# Shaping a minibinder for a PLD-like domain protein

Our target is a PLD-like domain-containing protein from Actinomycetes. The site we are looking at runs from its N-terminal segment, across some strands and loops, and along a helical surface that mixes hydrophobic and acidic side chains.

Here is the target: MTMWRRMIRSNPRAGVRINDVLSAALVSELLDPSPHLWLVSPWVSDIVVLDNRDERLLGVLDETHARETRLSEVLARLVTAGSALHVAVRPDEHNHQFVNGLHRLVGGGSFDLYEGPDLHEKTLCGHDWLITGSMNFTWRGLEMNDEAVTYAVDPAAAAQARLDLEHRWSA

And here is our starting minibinder, 66 residues long: RRSDRLALELMRMAFFRLFLRLGDSPYDKDSPDYKEKPYKIKEVFKDKADEGVREEFDRLFDEYVD

Predicted complex (target, then binder):
Amino acid sequence: MTMWRRMIRSNPRAGVRINDVLSAALVSELLDPSPHLWLVSPWVSDIVVLDNRDERLLGVLDETHARETRLSEVLARLVTAGSALHVAVRPDEHNHQFVNGLHRLVGGGSFDLYEGPDLHEKTLCGHDWLITGSMNFTWRGLEMNDEAVTYAVDPAAAAQARLDLEHRWSA
Amino acid sequence: RRSDRLALELMRMAFFRLFLRLGDSPYDKDSPDYKEKPYKIKEVFKDKADEGVREEFDRLFDEYVD
């Protein structure tokens, strides 16, 4: 077996939320950071992605006091661990709040920002896994019914996605 | 029950990713990375896991070890 793929349809009323998908992928990523990580979305907010109640994440986050960990905080930790972070969003004030906060957390680490007004893709992609689908990484996206998200552990698919993103956004 | 089954599948997928990466490195059963990382994933999801999920995770871990 060399790959695993699962499509999840969100249904917050039935307790099926996309946060669990993000949590699983990002915990695994924090334990074994990718050399390059891509976050691509027309709209992005600094959503809560990990719940650190009862300090279950101590060995993962190397952090003892945060009860909730936001997307920007996870990304910054990955850059500190050696990942090169690539973020592509639309050039809009909504996204600037997330990007500015992320930039402050990352400091001098490897972080490339790309902006495209016609961006429609929604992808979070590492070395051997990716999350794709119809959902933006925003508060609204996490609370919508019938958003479809695919989580794949698939080194070949992730590599192809990174090559496509590099071609599209990197000079 | 539906959320528990989703949590189980997500745990298995996260574990599977680490399993694939360990298959690419020098094999050392006593390495902390070999033993520790899969259990950290289990700890993150323990509130969503029942006995069946934990047994399946342990079975996958034992299969990974030899």

Every structure and every effect on binding that we discuss is computed, and none is measured.

The binder meets the target with its first two helices. The first lies along the target's N-terminal segment and reaches toward its D32 and D128, while the second sits by the target's V27, L31 and L57. Each variant changes the binder and is compared with the best design so far.

## F45->Y

We begin on the second helix, where binder F45 rests against target A24. The variant scores about level with the start, so we keep phenylalanine. Tyrosine only grazes A24, while binder S3 picks up target G15. The added hydroxyl seems to offer no net benefit.

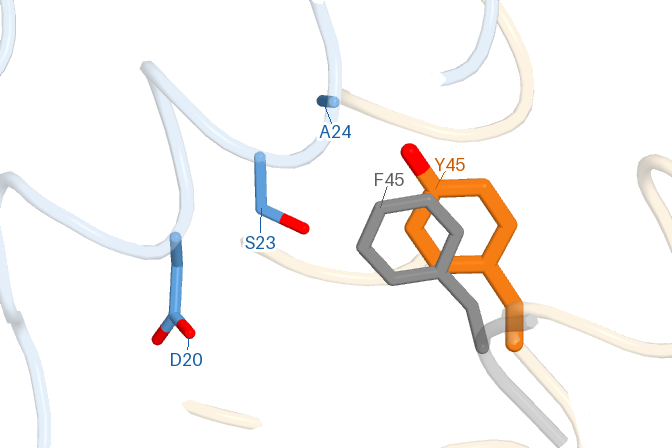
F45->Y beside target D20, S23 and A24, with the old side chain in gray, the new one in orange and target residues in blue. In every panel, a dashed line is a polar contact in that particular model; the text counts only contacts that most of the models share.

## A14->Q, K37->R and K48->Y

Binder A14 lightly touches target A24, S28 and Y151. Binder K37 leans on target L31 and hydrogen-bonds to its backbone, and binder K48 brushes target D20. Together, the changes are predicted to weaken binding. No reliable complex emerges, so we have no new contacts to read. A long, polar glutamine may fit poorly beside target A24, but any of the three could be responsible.

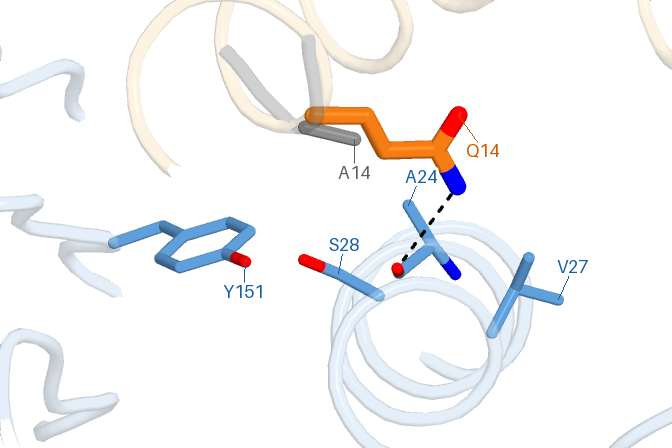
A14->Q with target A24, V27, S28 and Y151.

## F16->Y, D47->Y and K48->H

Binder F16 nestles among target M1, T2, M3, W4 and V153. Binder D47 pairs with target R56 but also sits near the like-charged D54, and binder K48 grazes target D20. This variant is a poorer predicted binder, and its placement is uncertain. One possibility is that the largely nonpolar surroundings of F16 offer a hydroxyl no partner.

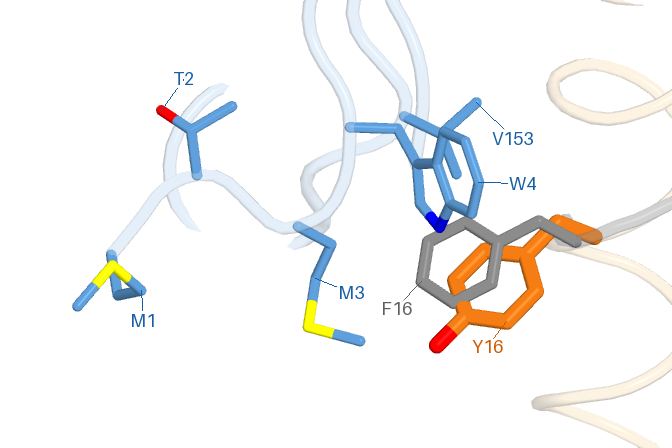
F16->Y among target M1, T2, M3, W4 and V153.

## L10->S, R12->I and A14->V

On the first helix, L10 covers target D20 and V21, R12 lies against target W4, and A14 skims target A24, S28 and Y151. The variant scores below the start, with no convincing docked arrangement. Serine probably leaves bare the surface that leucine covered, although the other changes may contribute.

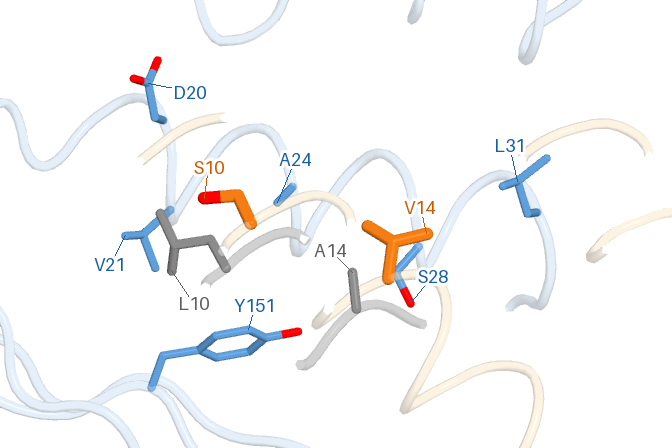
L10->S and A14->V near target D20, V21, A24, S28 and Y151.

## M13->A, F16->S and K40->T

Binder M13 spans target W4, R5, R6 and Y151, binder F16 sits in the target's N-terminal patch, and binder K40 stretches across target L31 and V60. Shortening all three is predicted to weaken binding, and the complex becomes too uncertain to interpret. We have removed a lot of packing surface at once, and cannot tell which loss matters.

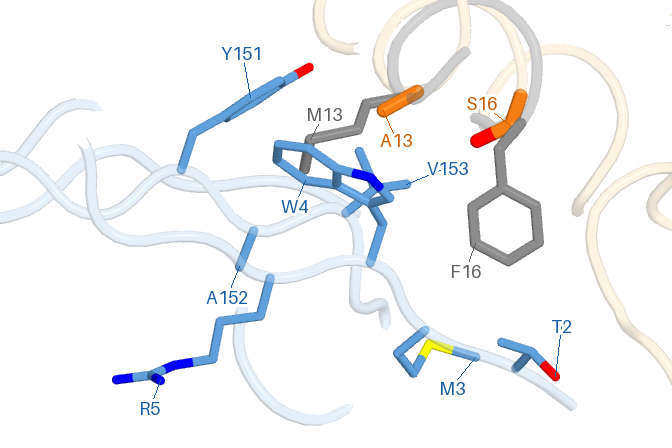
M13->A and F16->S by target M3, W4, R5, Y151 and V153.

## L6->Y

Binder L6 meets target I8, one aliphatic side chain against another. Tyrosine here makes a poorer predicted binder, with no dependable position on the target. Because this change comes alone, we can assign the loss to it. The longer, rigid ring may fit badly where leucine sits comfortably.

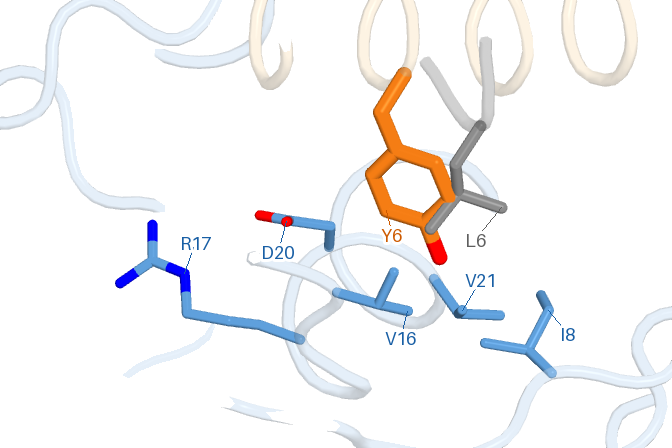
L6->Y near target I8, V16, R17, D20 and V21.

## L18->A, L20->Y and E43->R

Binder L18 brushes target S28, L31 and D32, binder L20 rests on target P155, and binder E43 just reaches target R56. This combination scores below the start, and the model cannot place it with confidence. Losing the leucines may disturb packing, and the new arginine could repel target R56.

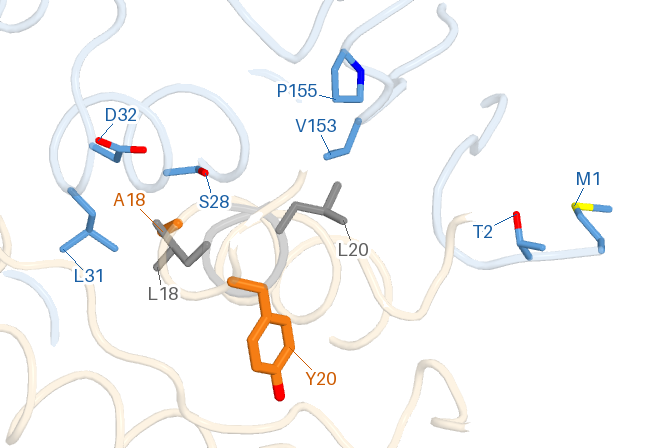
L20->Y and L18->A near target S28, L31, D32, V153 and P155.

## R2->K, M13->A and V44->F

Binder R2 grazes target A14, binder M13 lies across target W4, R5, R6 and Y151, and binder V44 contacts target V27 and L57. The variant is a better predicted binder, and all three changes go forward.

F44 keeps valine's partners and adds target S23, A13 retains only target W4, and K2 skims target V16. Elsewhere, binder S3 gains target G15 and binder L10 gains target A24. Binder E9 and R12 lose their packing against target R6 and W4, respectively, and binder R21 loses its salt bridge to target D128.

Plausibly, the ring covers the helical surface more fully while alanine lets the first helix reseat, though neither is isolated. Notice that M13->A also appeared in a poorer variant, so its companions matter.

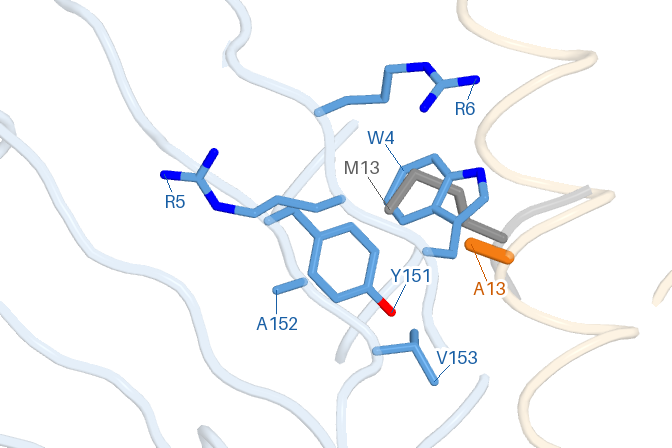
M13->A beside target W4, R5, R6 and Y151.

## S3->F, L6->A and F44->N

Binder S3 now touches target G15, L6 meets target I8, and F44 covers target S23, V27 and L57. The variant scores far below the best design so far and has no trustworthy bound position. Alanine and asparagine likely give up hydrophobic contact on both helices, and a ring at position 3 does not make up for it.

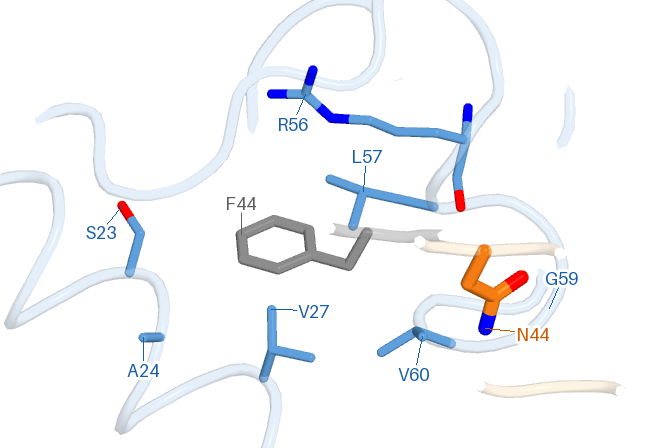
F44->N, laid onto the earlier design's pose, near target S23, A24, V27 and L57.

## L10->A, R17->Q and L20->T

Binder L10 contacts target V21, A24 and Y151, and binder L20 meets target P155. Between them, R17 forms salt bridges with target E29 and D128, hydrogen-bonds to the backbone of target S28 and D32, and lies against target W129 and V153. These changes are predicted to weaken binding greatly, leaving no well-defined complex. Glutamine lacks arginine's charge and reach, a likely cost on top of the two lost leucines.

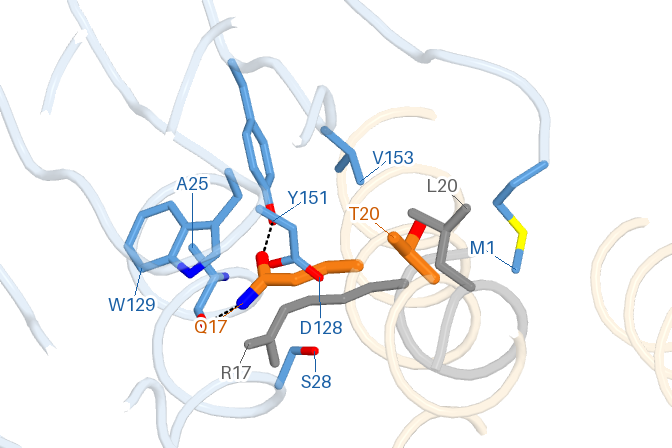
R17->Q and L20->T near target S28, D128, W129, Y151 and V153.

## A13->M and F16->Y

Binder A13 touches target W4, and F16 sits against target M1 through W4 and V153. Restoring methionine and adding the hydroxyl gives a far poorer predicted binder, which the model cannot dock reliably. Methionine is accommodated in the starting design, whereas both variants with Y16 fall back. That points toward tyrosine, although methionine may also suit the current design less well.

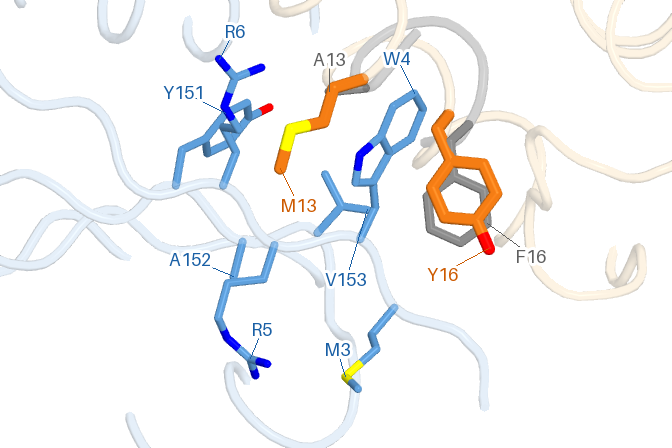
F16->Y and A13->M by target M3, W4, R6, Y151 and V153.

## D47->A

Binder D47 has mixed company: a salt bridge to target R56 and a like charge at target D54. This single change is predicted to strengthen binding, and we carry it forward.

Alanine only brushes target L57, while binder L10 loses target V21 and binder F44 loses target L57. With no new packing to explain the gain, relief of repulsion from D54 is the likely cause, apparently outweighing the salt bridge. The earlier D47->Y also removed this charge, but it added bulk and came with other changes.

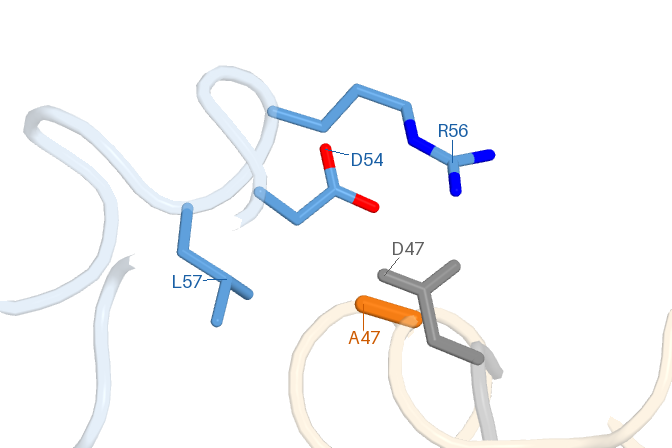
D47->A with target D54, R56 and L57.

## S25->R and K40->T

Binder S25 sits in a loop without lasting target contact, and binder K40 lies along target L31. The pair scores far below the best design so far, with no credible bound arrangement. Suspicion falls on threonine, which is short, is less favorable in a helix, and probably cannot reach across L31.

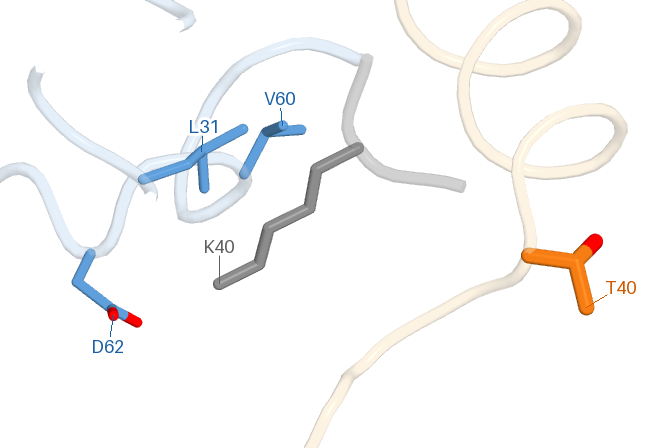
K40->T, laid onto the earlier design's pose, near target L31, V60 and D62.

## S3->R and S25->R

Binder S3 touches target G15, while binder S25 has no regular partner. Here we get a better predicted binder, and both arginines stay.

R3 keeps the contact with G15, R25 still has no steady partner, and binder K48 gains a salt bridge to target D51. Extra positive charge may suit this acidic site, but the direct contacts explain little. Since R25 is tolerated here, K40->T looks more likely to be the previous variant's problem.

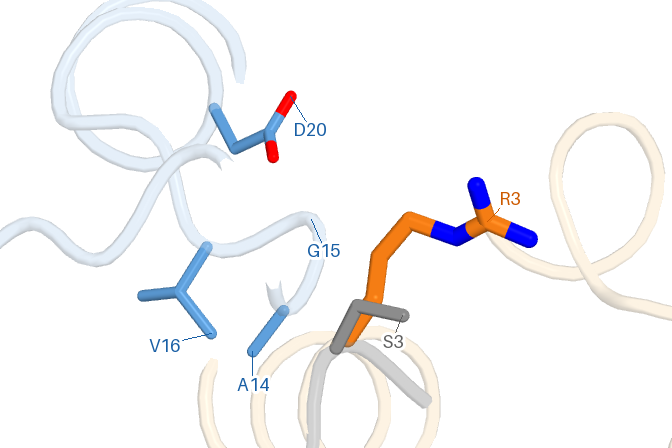
S3->R near target A14, G15, V16 and D20.

## L6->E, A14->I and K35->R

Binder L6 rests on target I8, binder A14 grazes target S28, and binder K35 has no steady target contact. The result is a far poorer predicted binder, and it shifts on the target.

E6 leaves I8 and merely skims target A14 and V16, I14 meets target A24, and R35 stays unengaged. Binder A13 gains target Y151, and binder K37 and K40 gain target V60. However, binder R17 loses a hydrogen bond to target S28, K37 loses its bond to the backbone of target L31, and K40 leaves target L58. A charge in place of the hydrophobic leucine may be what unseats the helix.

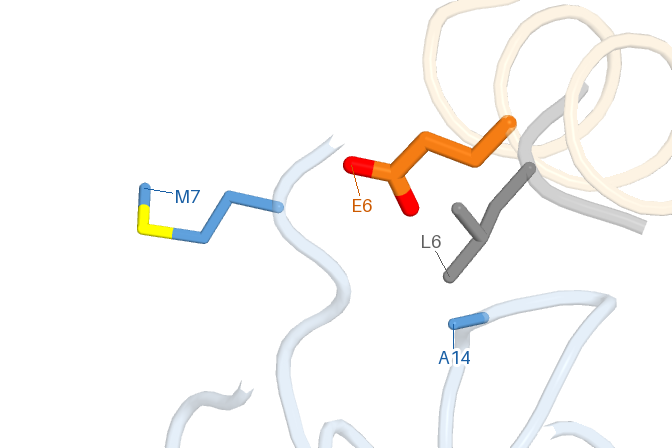
L6->E near target M7 and A14, with the old binder laid onto the new pose.

## A14->I, D24->E and Y27->E

Binder A14 lightly touches target S28, and neither binder D24 nor Y27 holds a target contact. This variant scores above the best design so far and takes its place.

I14 fits against target A24 and S28, E24 hydrogen-bonds to target H127, and E27 remains free. Binder R21 also meets H127, binder K37 gains a salt bridge to target D32, and binder E43 loses target L57. Isoleucine may fill spare room, and glutamate may reach where aspartate falls short, but we cannot divide the credit. A14->I now looks an unlikely sole cause of the previous loss.

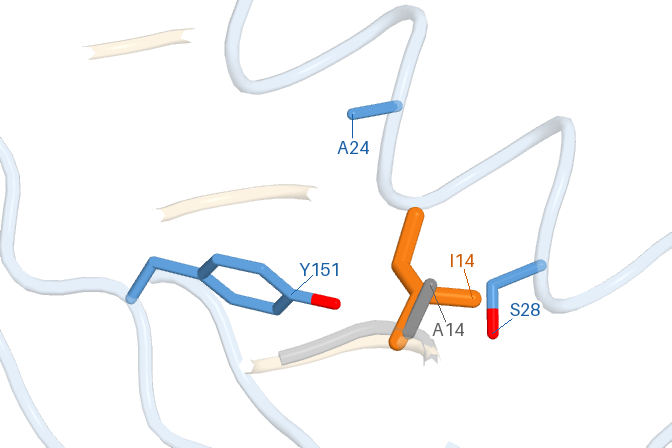
A14->I with target A24, S28 and Y151.

## L10->I, F15->M and Y39->A

Binder L10 touches target V21, A24 and Y151, while F15 and Y39 make no steady contact with the target. The changes are predicted to weaken binding.

I10 keeps only Y151, and M15 and A39 remain unengaged. Binder F44 gains target A24, but binder F16 loses target W4, R17 loses packing against target S28, and K40 loses a hydrogen bond to the backbone of target L58. Isoleucine branches closer to the backbone, which may spoil the fit. Removing the aromatic rings could also loosen the binder's own fold.

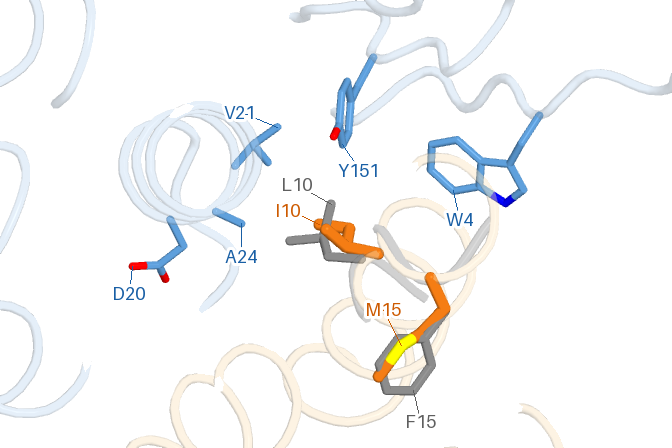
L10->I and F15->M near target W4, D20, V21, A24 and Y151.

## R17->V, E43->D and F44->A

Binder R17 holds its network around target S28, E29, D32 and D128. Binder E43 grazes target L57, and binder F44 covers target S23, V27 and D54. The variant scores far below the best design so far, and its binding mode is unresolved. Valine cannot form salt bridges and alanine cannot cover what a ring does, so both helices probably lose an anchor.

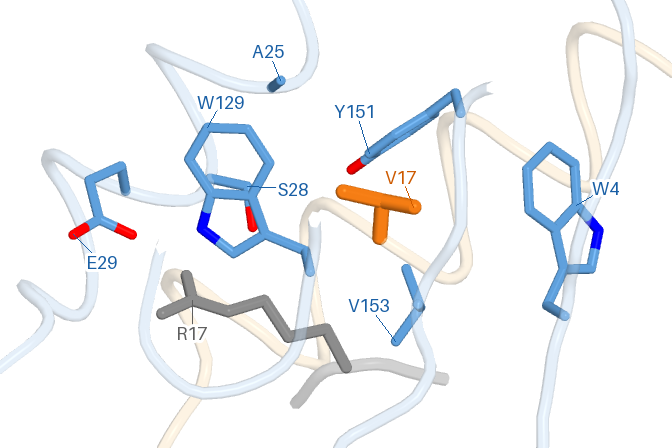
R17->V, laid onto the earlier design's pose, near target S28, E29, W129 and V153.

## L6->E, A7->L and K40->T

Binder L6 meets target I8, and binder A7 has no steady partner. Binder K40 lies against target L31 and L58 and hydrogen-bonds to the backbone of L58. We get a far poorer predicted binder, with no reliable placement. L6->E and K40->T each appear only in poorer variants, which fits a need for leucine's nonpolar surface and lysine's reach.

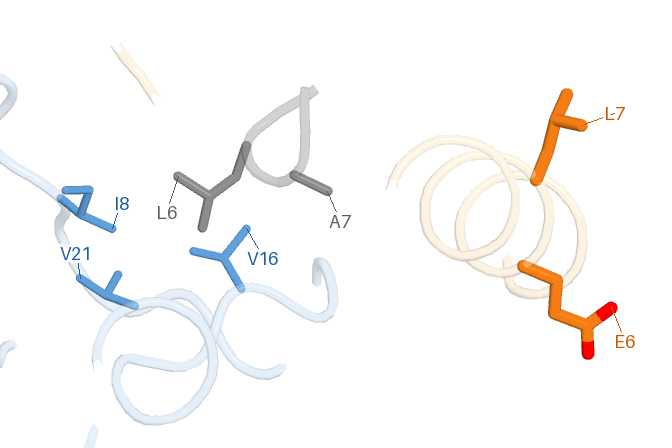
L6->E and A7->L, laid onto the earlier design's pose, near target I8, V16 and V21.

## The design we arrive at

The best design overall carries R2->K, S3->R, M13->A, A14->I, D24->E, S25->R, Y27->E, V44->F and D47->A. It is a far better predicted binder than the start, and its interface is modelled with confidence. In this complex, binder R25 forms a salt bridge with target D32, and binder K48 pairs with target D51 and D54, though it also sits near the like-charged R53.

Its sequence is: RKRDRLALELMRAIFFRLFLRLGERPEDKDSPDYKEKPYKIKEFFKAKADEGVREEFDRLFDEYVD

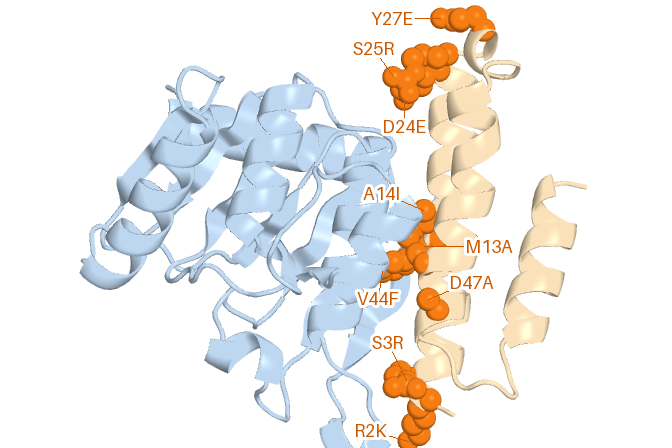
The whole final complex, with the target in pale blue, the binder in pale orange and side chains that differ from the start as orange spheres.

## What this target wants

Along the binder's first helix, the predictions favor a well-fitted nonpolar face. That means L6 against target I8, L10 against target V21, A24 and Y151, F16 in the N-terminal patch, and L20 on target P155. A small residue at position 13 and isoleucine at 14 suit this face, though both arrive with other changes.

They also favor long, positive side chains near the target's acids. Binder R17 is the hub, pairing with target E29 and D128, while binder R21, R25 and K37 gather around target D32. Nearby, binder E24 supplies a hydrogen bond to target H127.

On the second helix, the predictions favor K40 reaching along target L31 and L58, an aromatic ring at 44 over target V27, and a small neutral residue at 47. They argue against an acid at 47, tyrosine or a charge at 6, a hydroxyl at 16, and shorter side chains at 10, 17, 40 or 44. The preferences at 6 and 47 are the clearest, because each has support from a change made alone.